Designing a nanobody against a TrmE N-terminal domain protein

A leucine on a beta strand, followed in the chain by a histidine and a phenylalanine, marked the binding site in this study. It belonged to the target, a GTP-binding protein TrmE N-terminal domain-containing protein from Bacteroidota, and the binder was a nanobody.

Target sequence: MDRSTIAAVSTPPGVGALAVLRLSGDDAFAIADKIFKSPSHKKLSLQKPNTLHFGTINDGEKIIDEVIVSLFKAPHSYTGENSIEISCHGSVYIQQKILELLITSGARLAKTGRVYAKGRS

Starting nanobody: EVQLVESGGGLVQPGGSLRLSCTTSTSNVRELYMGWYRQAPGKQRELVASIWRGGSIGYADSMKGRFTISRDNARNTVFLEMNNLTTEDTAVYYCNALVRDDDGDDEGYWGQGTQVTVSS

Predicted starting complex, target first:
């Protein structure tokens, strides 16, 4: 069985919703750290489970989106493994870019997703 | 420091509705990121709905379009309207808020949770 870290988009139905991407596997935190930045330069791999972290997803120096990252760890995680949820703005472009960055950082694509309905403030 | 208190949980029949409330100690609730999460026994806590600073709203896949998050700034309260409930929705529901700290990072705070039980 492939032990690679798996990424999936949990895309909400509808246009413009905030989207959730999920990353699950042994290297989930290390992969996310390659593209996540916070103002204080946190490493997600060093943070406690069940915590939330605000920051940006980046393609090199280019900011792709502001995100909330939720960290989850075994033994009672969704997959029985470490996992991360990335909540981002719901445009299809943003979702695709973040997924591409996760894959180029070591994740494999998985099937899953729903598009979230987005409200305007 | 922000304190969060959830309420509105209880026992409801399948197909029923509940409205959860999360009251905050801060009068500036619109400046918070707020999320509703839930946790069934033996399962990971999972995102249900979120409302961002600036009002953008997101919902998790598990809702299937049945839940609505909203804010009432006058009452320092964020709500989760839950409709067409099924037994799969049975869980403790938690409110979470992120508040900006002095370093420009956000700090997370959890409420104590409110039990929702869907049973005939």
């Amino acid at each position: 069985m492939d032990r690679s870290t798996i990424a999936a988009v949990s895309t909400p139905p509808g246009v413009g919703a905030l989207a959730v991407l999920r990353l699950s596997g042994d290297d989930a935190f290390a992969i996310a750290d390659k593209i996540f930045k916070s103002p204080s330069h946190k490493k997600l791999s060093l943070q406690k489970p069940n915590t939330l972290h605000f920051g940006t997803i980046n393609d090199g120096e280019k900011i792709i989106d502001e995100v909330i990252v939720s960290l989850f760890k075994a033994p009672h995680s969704y997959t029985g493994e470490n996992s991360i949820e990335i909540s981002c703005h719901g445009s299809v472009y943003i979702q695709q870019k973040i997924l591409e960055l996760l894959i180029t950082s070591g994740a494999r694509l998985a099937k899953t997703g729903r598009v979230y309905a987005k409200g305007r403030s | 420091e922000v304190q969060l208190v959830e309420s509105g949980g209880g026992l409801v029949q399948p197909g029923g509705s509940l409205r959860l409330s999360c009251t905050t100690s801060t009068s500036n609730v619109r400046e918070l990121y707020m999320g509703w999460y839930r946790q069934a026994p033996g399962k990971q806590r999972e995102l249900v709905a979120s409302i961002w600073r600036g009002g953008s709203i997101g919902y998790a896949d598990s809702m299937k379009g049945r839940f609505t998050i909203s804010r009432d700034n006058a009452r320092n309260t964020v709500f989760l309207e839950m409709n067409n409930l099924t037994t799969e929705d049975t869980a403790v529901y938690y409110c979470n808020a992120l508040v900006r700290d002095d370093d420009g990072d956000d700090e997370g705070y959890w409420g104590q949770g409110t039990q929702v039980t869907v049973s005939s």

Every structure and outcome here was a computed prediction, and none came from an experiment. Residues were numbered sequentially along each chain, without an antibody numbering scheme.

In the starting model, target Leu52 lay against binder Tyr37 and Trp110 of the framework and Asn96 and Leu98 of CDR3. Binder Trp52, in CDR2, covered a broad patch including target Leu18, Ile68 and His89, while binder Asp105 hydrogen-bonded to target Ser40. A script chose the substitutions, applying each set to the best design so far.

Trial 1 changed binder Gly54 to Arg, Ser56 to Thr and Leu98 to Ile, and scored below the starting design. Only Leu98 had made steady contacts, with target Leu52 and Ile68. Branching closer to the backbone may have spoiled that fit, but the variant could not be placed reliably on the target.

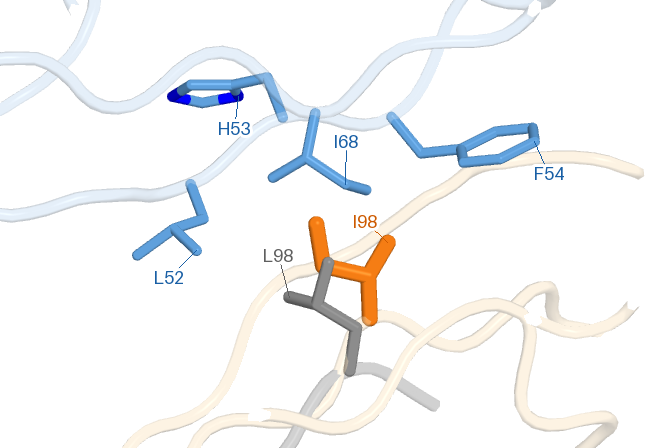
Binder Leu98 to Ile, with the old side chain in gray, the new one in orange and target Leu52, His53, Phe54 and Ile68 in blue. Only one of the repeated predictions is pictured each time, with dashes for its possible hydrogen bonds; the discussion ignores those that don't recur across predictions.

In trial 2, binder Tyr59 to Lys, Asn96 to Val and Asp106 to Ile gave a design predicted to bind worse than the start. Asn96 had rested on target Leu52, and Asp106 on target Phe54. Hydrophobic replacements might seem suited to such partners, yet no dependable pose emerged.

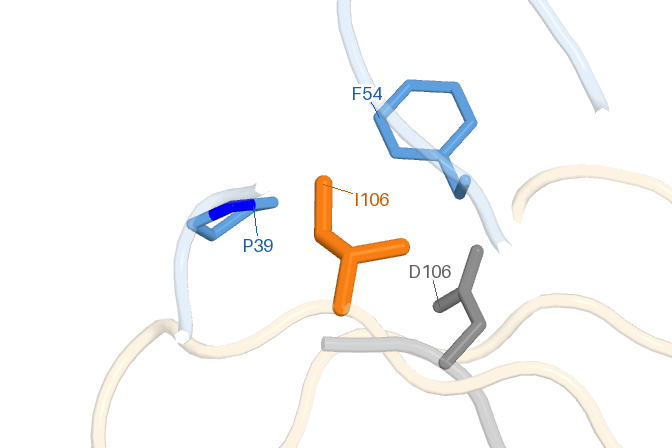
Binder Asp106 to Ile beside target Pro39 and Phe54.

Trial 3 combined binder Ser56 to Arg, Gly58 to Leu and Asp106 to Lys, and was inferior to the start by the score. Gly58 had grazed target Leu18. Added bulk there, or the charge reversal beside target Phe54, could have been responsible, although the new arrangement was too uncertain to tell.

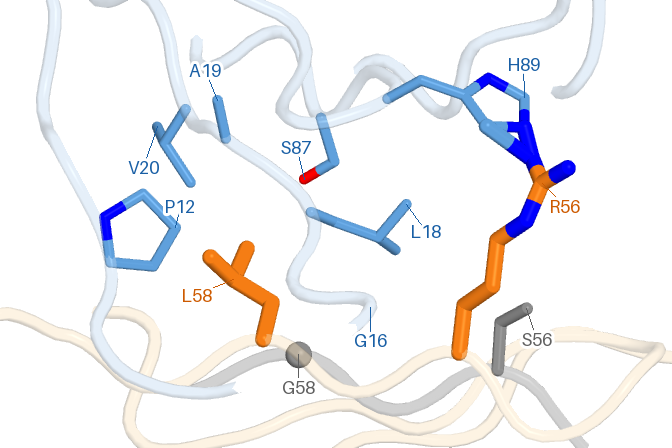
Binder Gly58 to Leu and Ser56 to Arg near target Gly16, Leu18, Val20 and His89.

With binder Trp52 to Val, Ser56 to Val and Asp105 to Asn, trial 4 scored below the start. Valine was probably too small to cover the tryptophan's patch, and asparagine removed a negative charge beside target Lys42. The prediction offered no trustworthy contacts to confirm either idea.

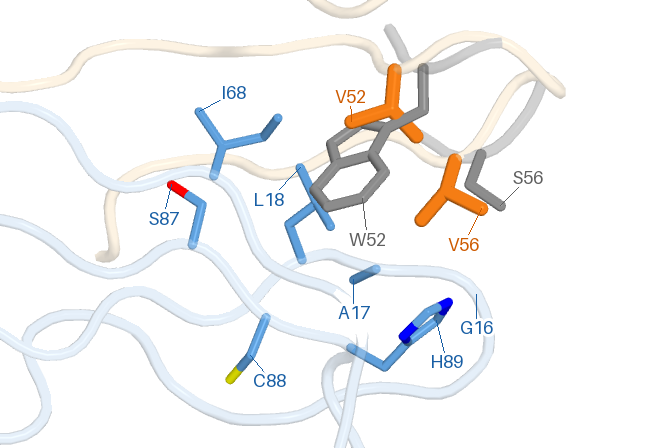
Binder Trp52 to Val and Ser56 to Val with target Leu18, Ile68, Ser87 and His89.

Trial 5 introduced binder Trp52 to Tyr, Gly54 to Ser and Gly104 to Asp, and was predicted to bind worse than the start. Tyrosine brought a smaller ring and a hydroxyl to the tryptophan's place, while aspartate replaced a flexible glycine that had brushed target Pro39. The pose was unresolved, and so was the cause.

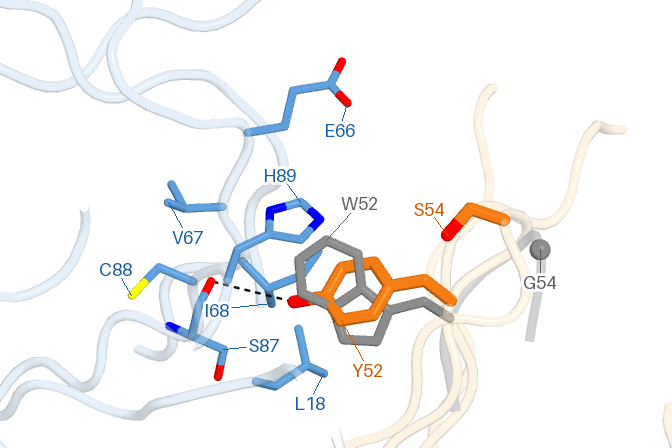
Binder Trp52 to Tyr and Gly54 to Ser with target Leu18, Glu66, Ile68 and His89.

Binder Ser50 to Lys, Trp52 to Met and Asp106 to Glu made trial 6 inferior to the start by the score. A long, charged side chain replaced a serine at the edge of target Leu18, and the aromatic ring on that leucine was removed. Either might explain why the model found no convincing placement, as might the longer acid beside target Phe54.

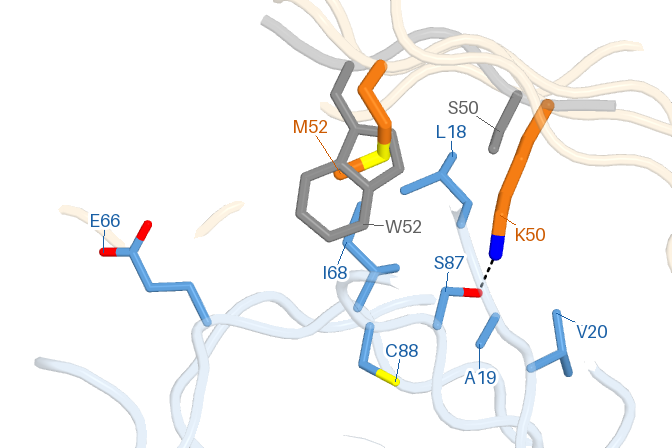
Binder Trp52 to Met and Ser50 to Lys near target Leu18, Val20 and Ile68.

Trial 7, with binder Gly58 to Arg, Tyr59 to Trp and Gly104 to Asp, scored below the start. The glycines had lightly touched target Leu18 and Pro39, respectively, and the variant had no clear binding mode. Their small size or backbone freedom may have mattered more than their contacts.

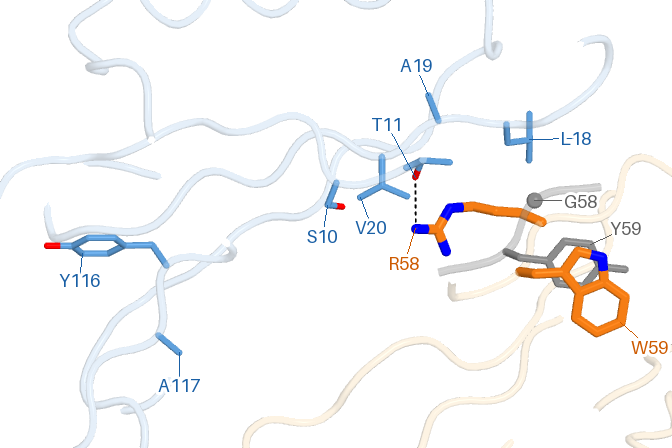
Binder Gly58 to Arg and Tyr59 to Trp near target Leu18, Val20 and Tyr116.

For trial 8, the substitutions were binder Gly55 to Gln, Ile57 to Gln and Asp105 to Gln, and the design was predicted to bind worse than the start. Only Asp105 had engaged the target steadily, at Ser40 and Lys42. Losing its carboxylate was a plausible cause, though the new contacts could not be established.

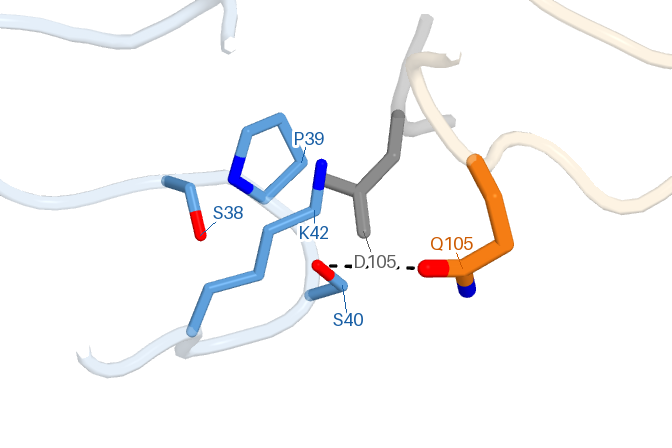
Binder Asp105 to Gln beside target Ser38, Pro39, Ser40 and Lys42.

Trial 9 changed binder Gly55 to Ala, Leu98 to Ile and Asp105 to Glu, and proved inferior to the start by the score. Hydrophobicity at position 98 and charge at 105 were preserved, yet the pose was unreliable, suggesting that shape or reach also counted. The starting nanobody remained the best design so far.

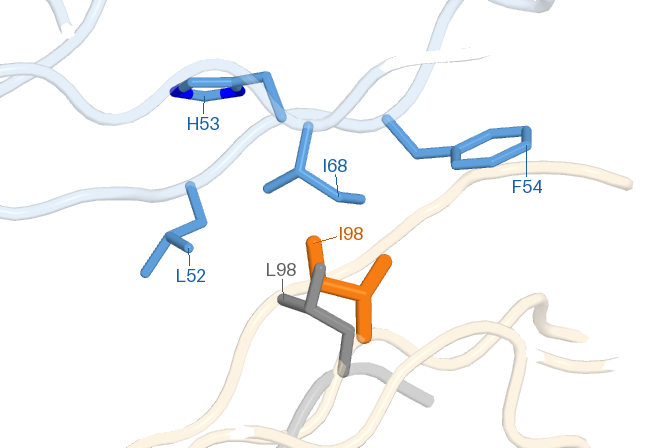
Binder Leu98 to Ile among target Leu52, His53, Phe54 and Ile68.

Trial 10 combined binder Tyr33 to Arg, Trp52 to Phe and Glu107 to Val, and scored far above the start. The nanobody shifted on the target. Binder Arg33 lay against target Phe54, whereas the tyrosine had met Ile68, and binder Phe52 kept only Leu18 from the tryptophan's patch. Binder Val107 rested on target His53, where the glutamate had lacked a steady partner.

Elsewhere, binder Leu98 reached target His53, and new backbone-to-backbone hydrogen bonds joined binder Tyr59 to target Gly16 and binder Asp106 to target Phe54. Valine favors an extended backbone and may have helped CDR3 pair with the target strand, but no substitution was tested alone. All three were carried forward.

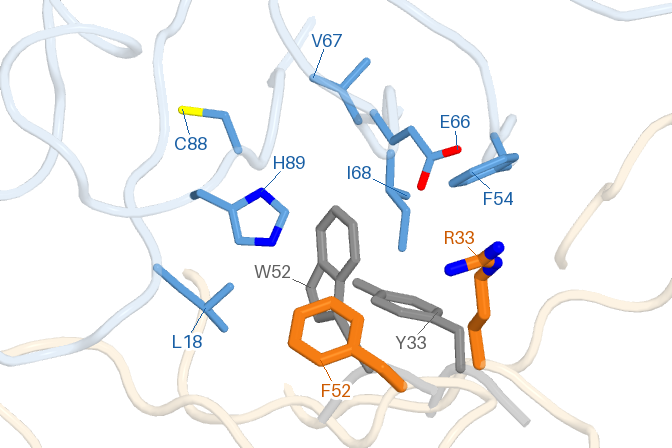
Binder Trp52 to Phe and Tyr33 to Arg with target Leu18, Phe54, Ile68 and His89.

In trial 11, binder Gly58 to Leu, Asn96 to Ile and Gly104 to Thr produced a design predicted to bind far worse than the best design so far. Asn96 had contacted target Leu52, while the glycines had skimmed target Gly16, Leu18 and Pro39. Crowding or lost flexibility was conceivable, but no credible pose was available to show it.

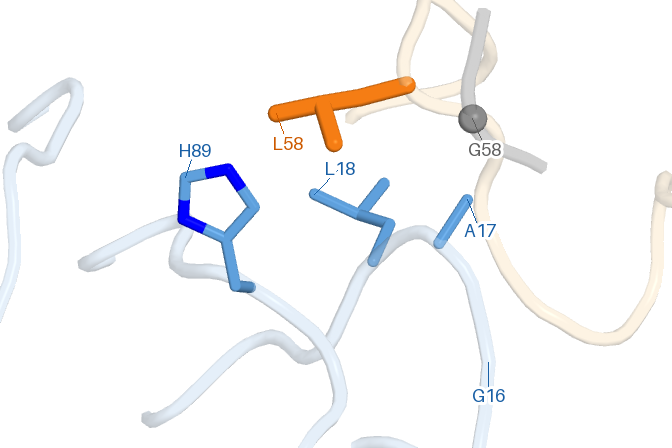
Binder Gly58 to Leu near target Gly16, Ala17, Leu18 and His89.

Trial 12 introduced binder Ile57 to Thr, Asn96 to Asp and Asp102 to Arg, and was superior by the score to the trial 10 design. Aspartate, close to asparagine in shape, stayed against target Leu52, and positions 57 and 102 had no steady contact before or after. Binder Arg33, Gln44 and Trp110 gained contacts with target Ile68, Phe72 and Ser70, respectively, while binder Leu98 lost target His53. The substituted residues' own contacts did not explain the gain, which may have been indirect. This variant became the best design so far.

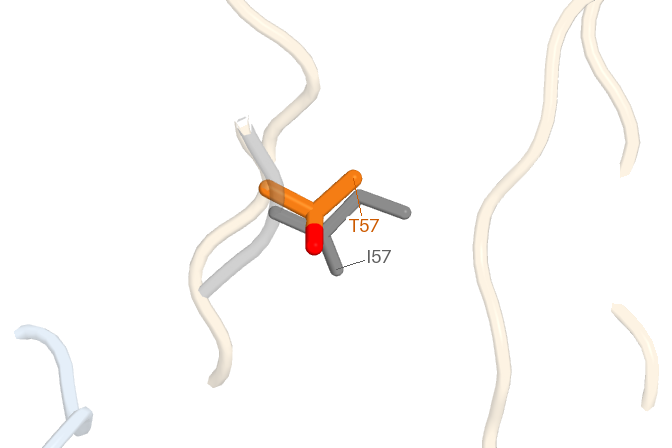
Binder Ile57 to Thr, with no target residue near enough to be drawn.

With binder Ser50 to Asp, Gly108 to Ser and Tyr109 to Val, trial 13 scored far below the trial 12 design. Gly108 had shared a backbone hydrogen bond with target Leu52, and Tyr109 had leaned on target Thr51. The variant's placement was uncertain. A side chain at 108 might have disturbed the strand pairing, and a charge near target Leu18 might also have been costly.

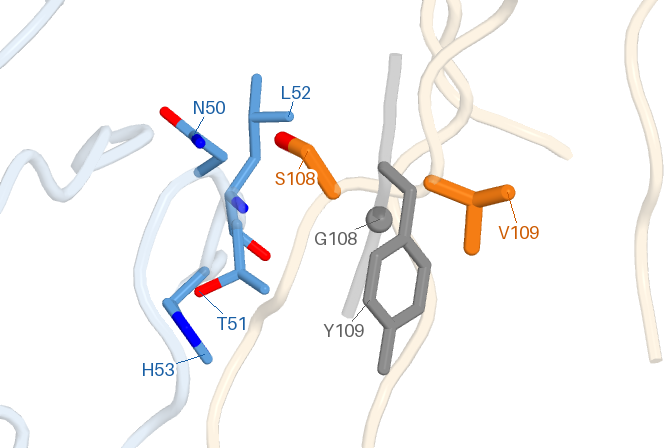
Binder Gly108 to Ser and Tyr109 to Val, laid onto the earlier design's pose beside target Asn50, Thr51, Leu52 and His53.

Trial 14 changed binder Asp96 to Ser, Leu98 to Arg and Tyr109 to Phe, and was far inferior by the score to the best design so far. Leu98 had nestled among target Leu52, Phe54 and Ile68. Putting a charge into that hydrophobic cluster seemed the likeliest problem, although the model settled on no reliable complex.

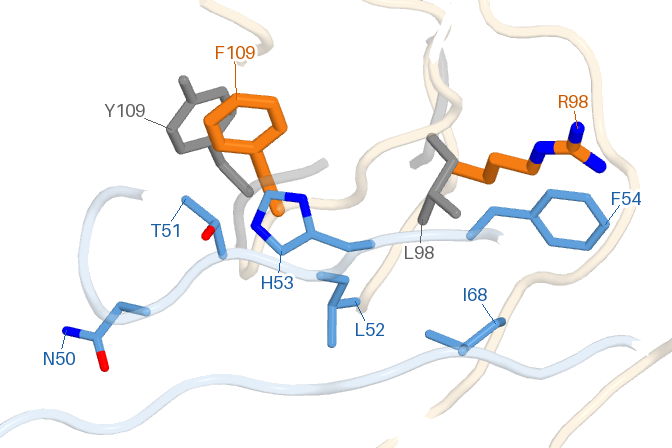
Binder Leu98 to Arg and Tyr109 to Phe with target Thr51, Leu52, Phe54 and Ile68.

Trial 15, with binder Thr57 to Ile, Asp96 to Asn and Val107 to Glu, was predicted to bind far worse than the best design so far. Each substitution restored a starting residue, and no firm pose remained. Because Ile57 and Asn96 had been tolerated in trial 10, suspicion fell on the loss of valine against target His53, though the presence of binder Arg102 kept the comparison from being exact.

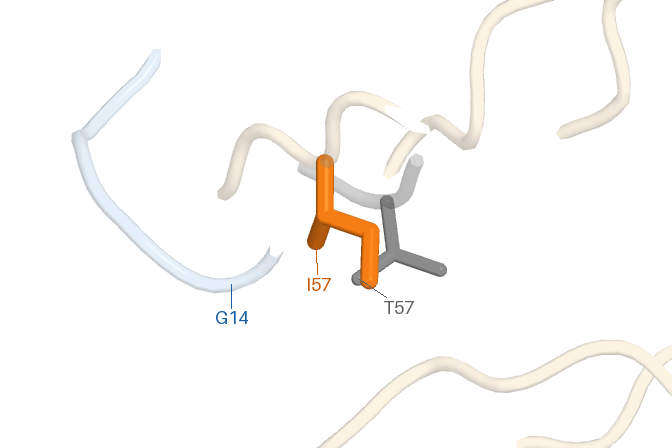
Binder Thr57 to Ile near target Gly14.

In trial 16, binder Phe52 to Tyr, Asp106 to Gly and Tyr109 to Met gave a design that scored below the best design so far. Binder Tyr52 lost the contact with target Leu18, perhaps because its hydroxyl suited that surface poorly. Gly106 kept the backbone hydrogen bond to target Phe54 but no longer packed against it, and Met109 left target Thr51, merely grazing Leu52. Binder Gln44 and Val107 also parted from target Phe72 and His53. The backbone bond apparently could not make up for the lost packing.

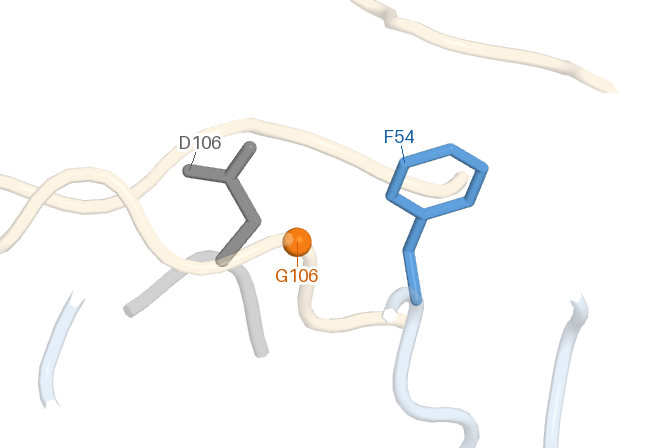
Binder Asp106 to Gly beside target Phe54.

The best design overall came from trial 12. It carried Tyr33 to Arg, Trp52 to Phe, Ile57 to Thr, Asn96 to Asp, Asp102 to Arg and Glu107 to Val, had a confidently modelled interface, and was predicted to bind far better than the start.

Final nanobody: EVQLVESGGGLVQPGGSLRLSCTTSTSNVRELRMGWYRQAPGKQRELVASIFRGGSTGYADSMKGRFTISRDNARNTVFLEMNNLTTEDTAVYYCDALVRDRDGDDVGYWGQGTQVTVSS

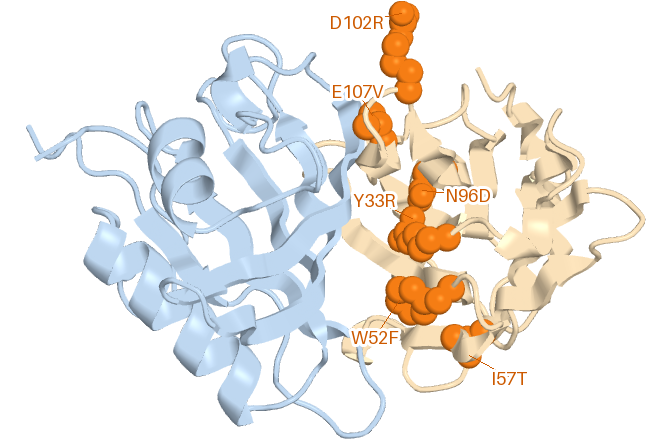
The whole final complex, with the target in pale blue, the binder in pale orange and the side chains that differ from the start as orange spheres.

The predictions favored a binder whose CDR3 ran along the target strand from Thr51 to Phe54. Binder Asp106 and Gly108 supplied backbone hydrogen bonds, with a compact hydrophobic Val107 on target His53 and an aromatic Tyr109 on Thr51. Binder Leu98 filled the hydrophobic cluster, joined around target Leu52 by the rings of Tyr37 and Trp110 and the short Asp96, while the long Arg33 reached target Ile68. A short acid suited binder position 105, hydrogen-bonding to target Ser38 and Ser40 and forming a salt bridge with Lys42. Target Leu18 took nonpolar binder Leu47 and Phe52 and, in the final model, the backbone bond from Tyr59. Framework Gln44 and Arg45 lay against target Phe72.

The predictions disfavored designs that replaced binder Leu98, Asp105, Asp106 or Tyr109, added side chains at glycines 58, 104 or 108, placed a charge at 50, returned glutamate to 107, or put valine, methionine or tyrosine at 52. Since every substitution came with others, these were patterns to avoid, and the cost of each alone remained untested.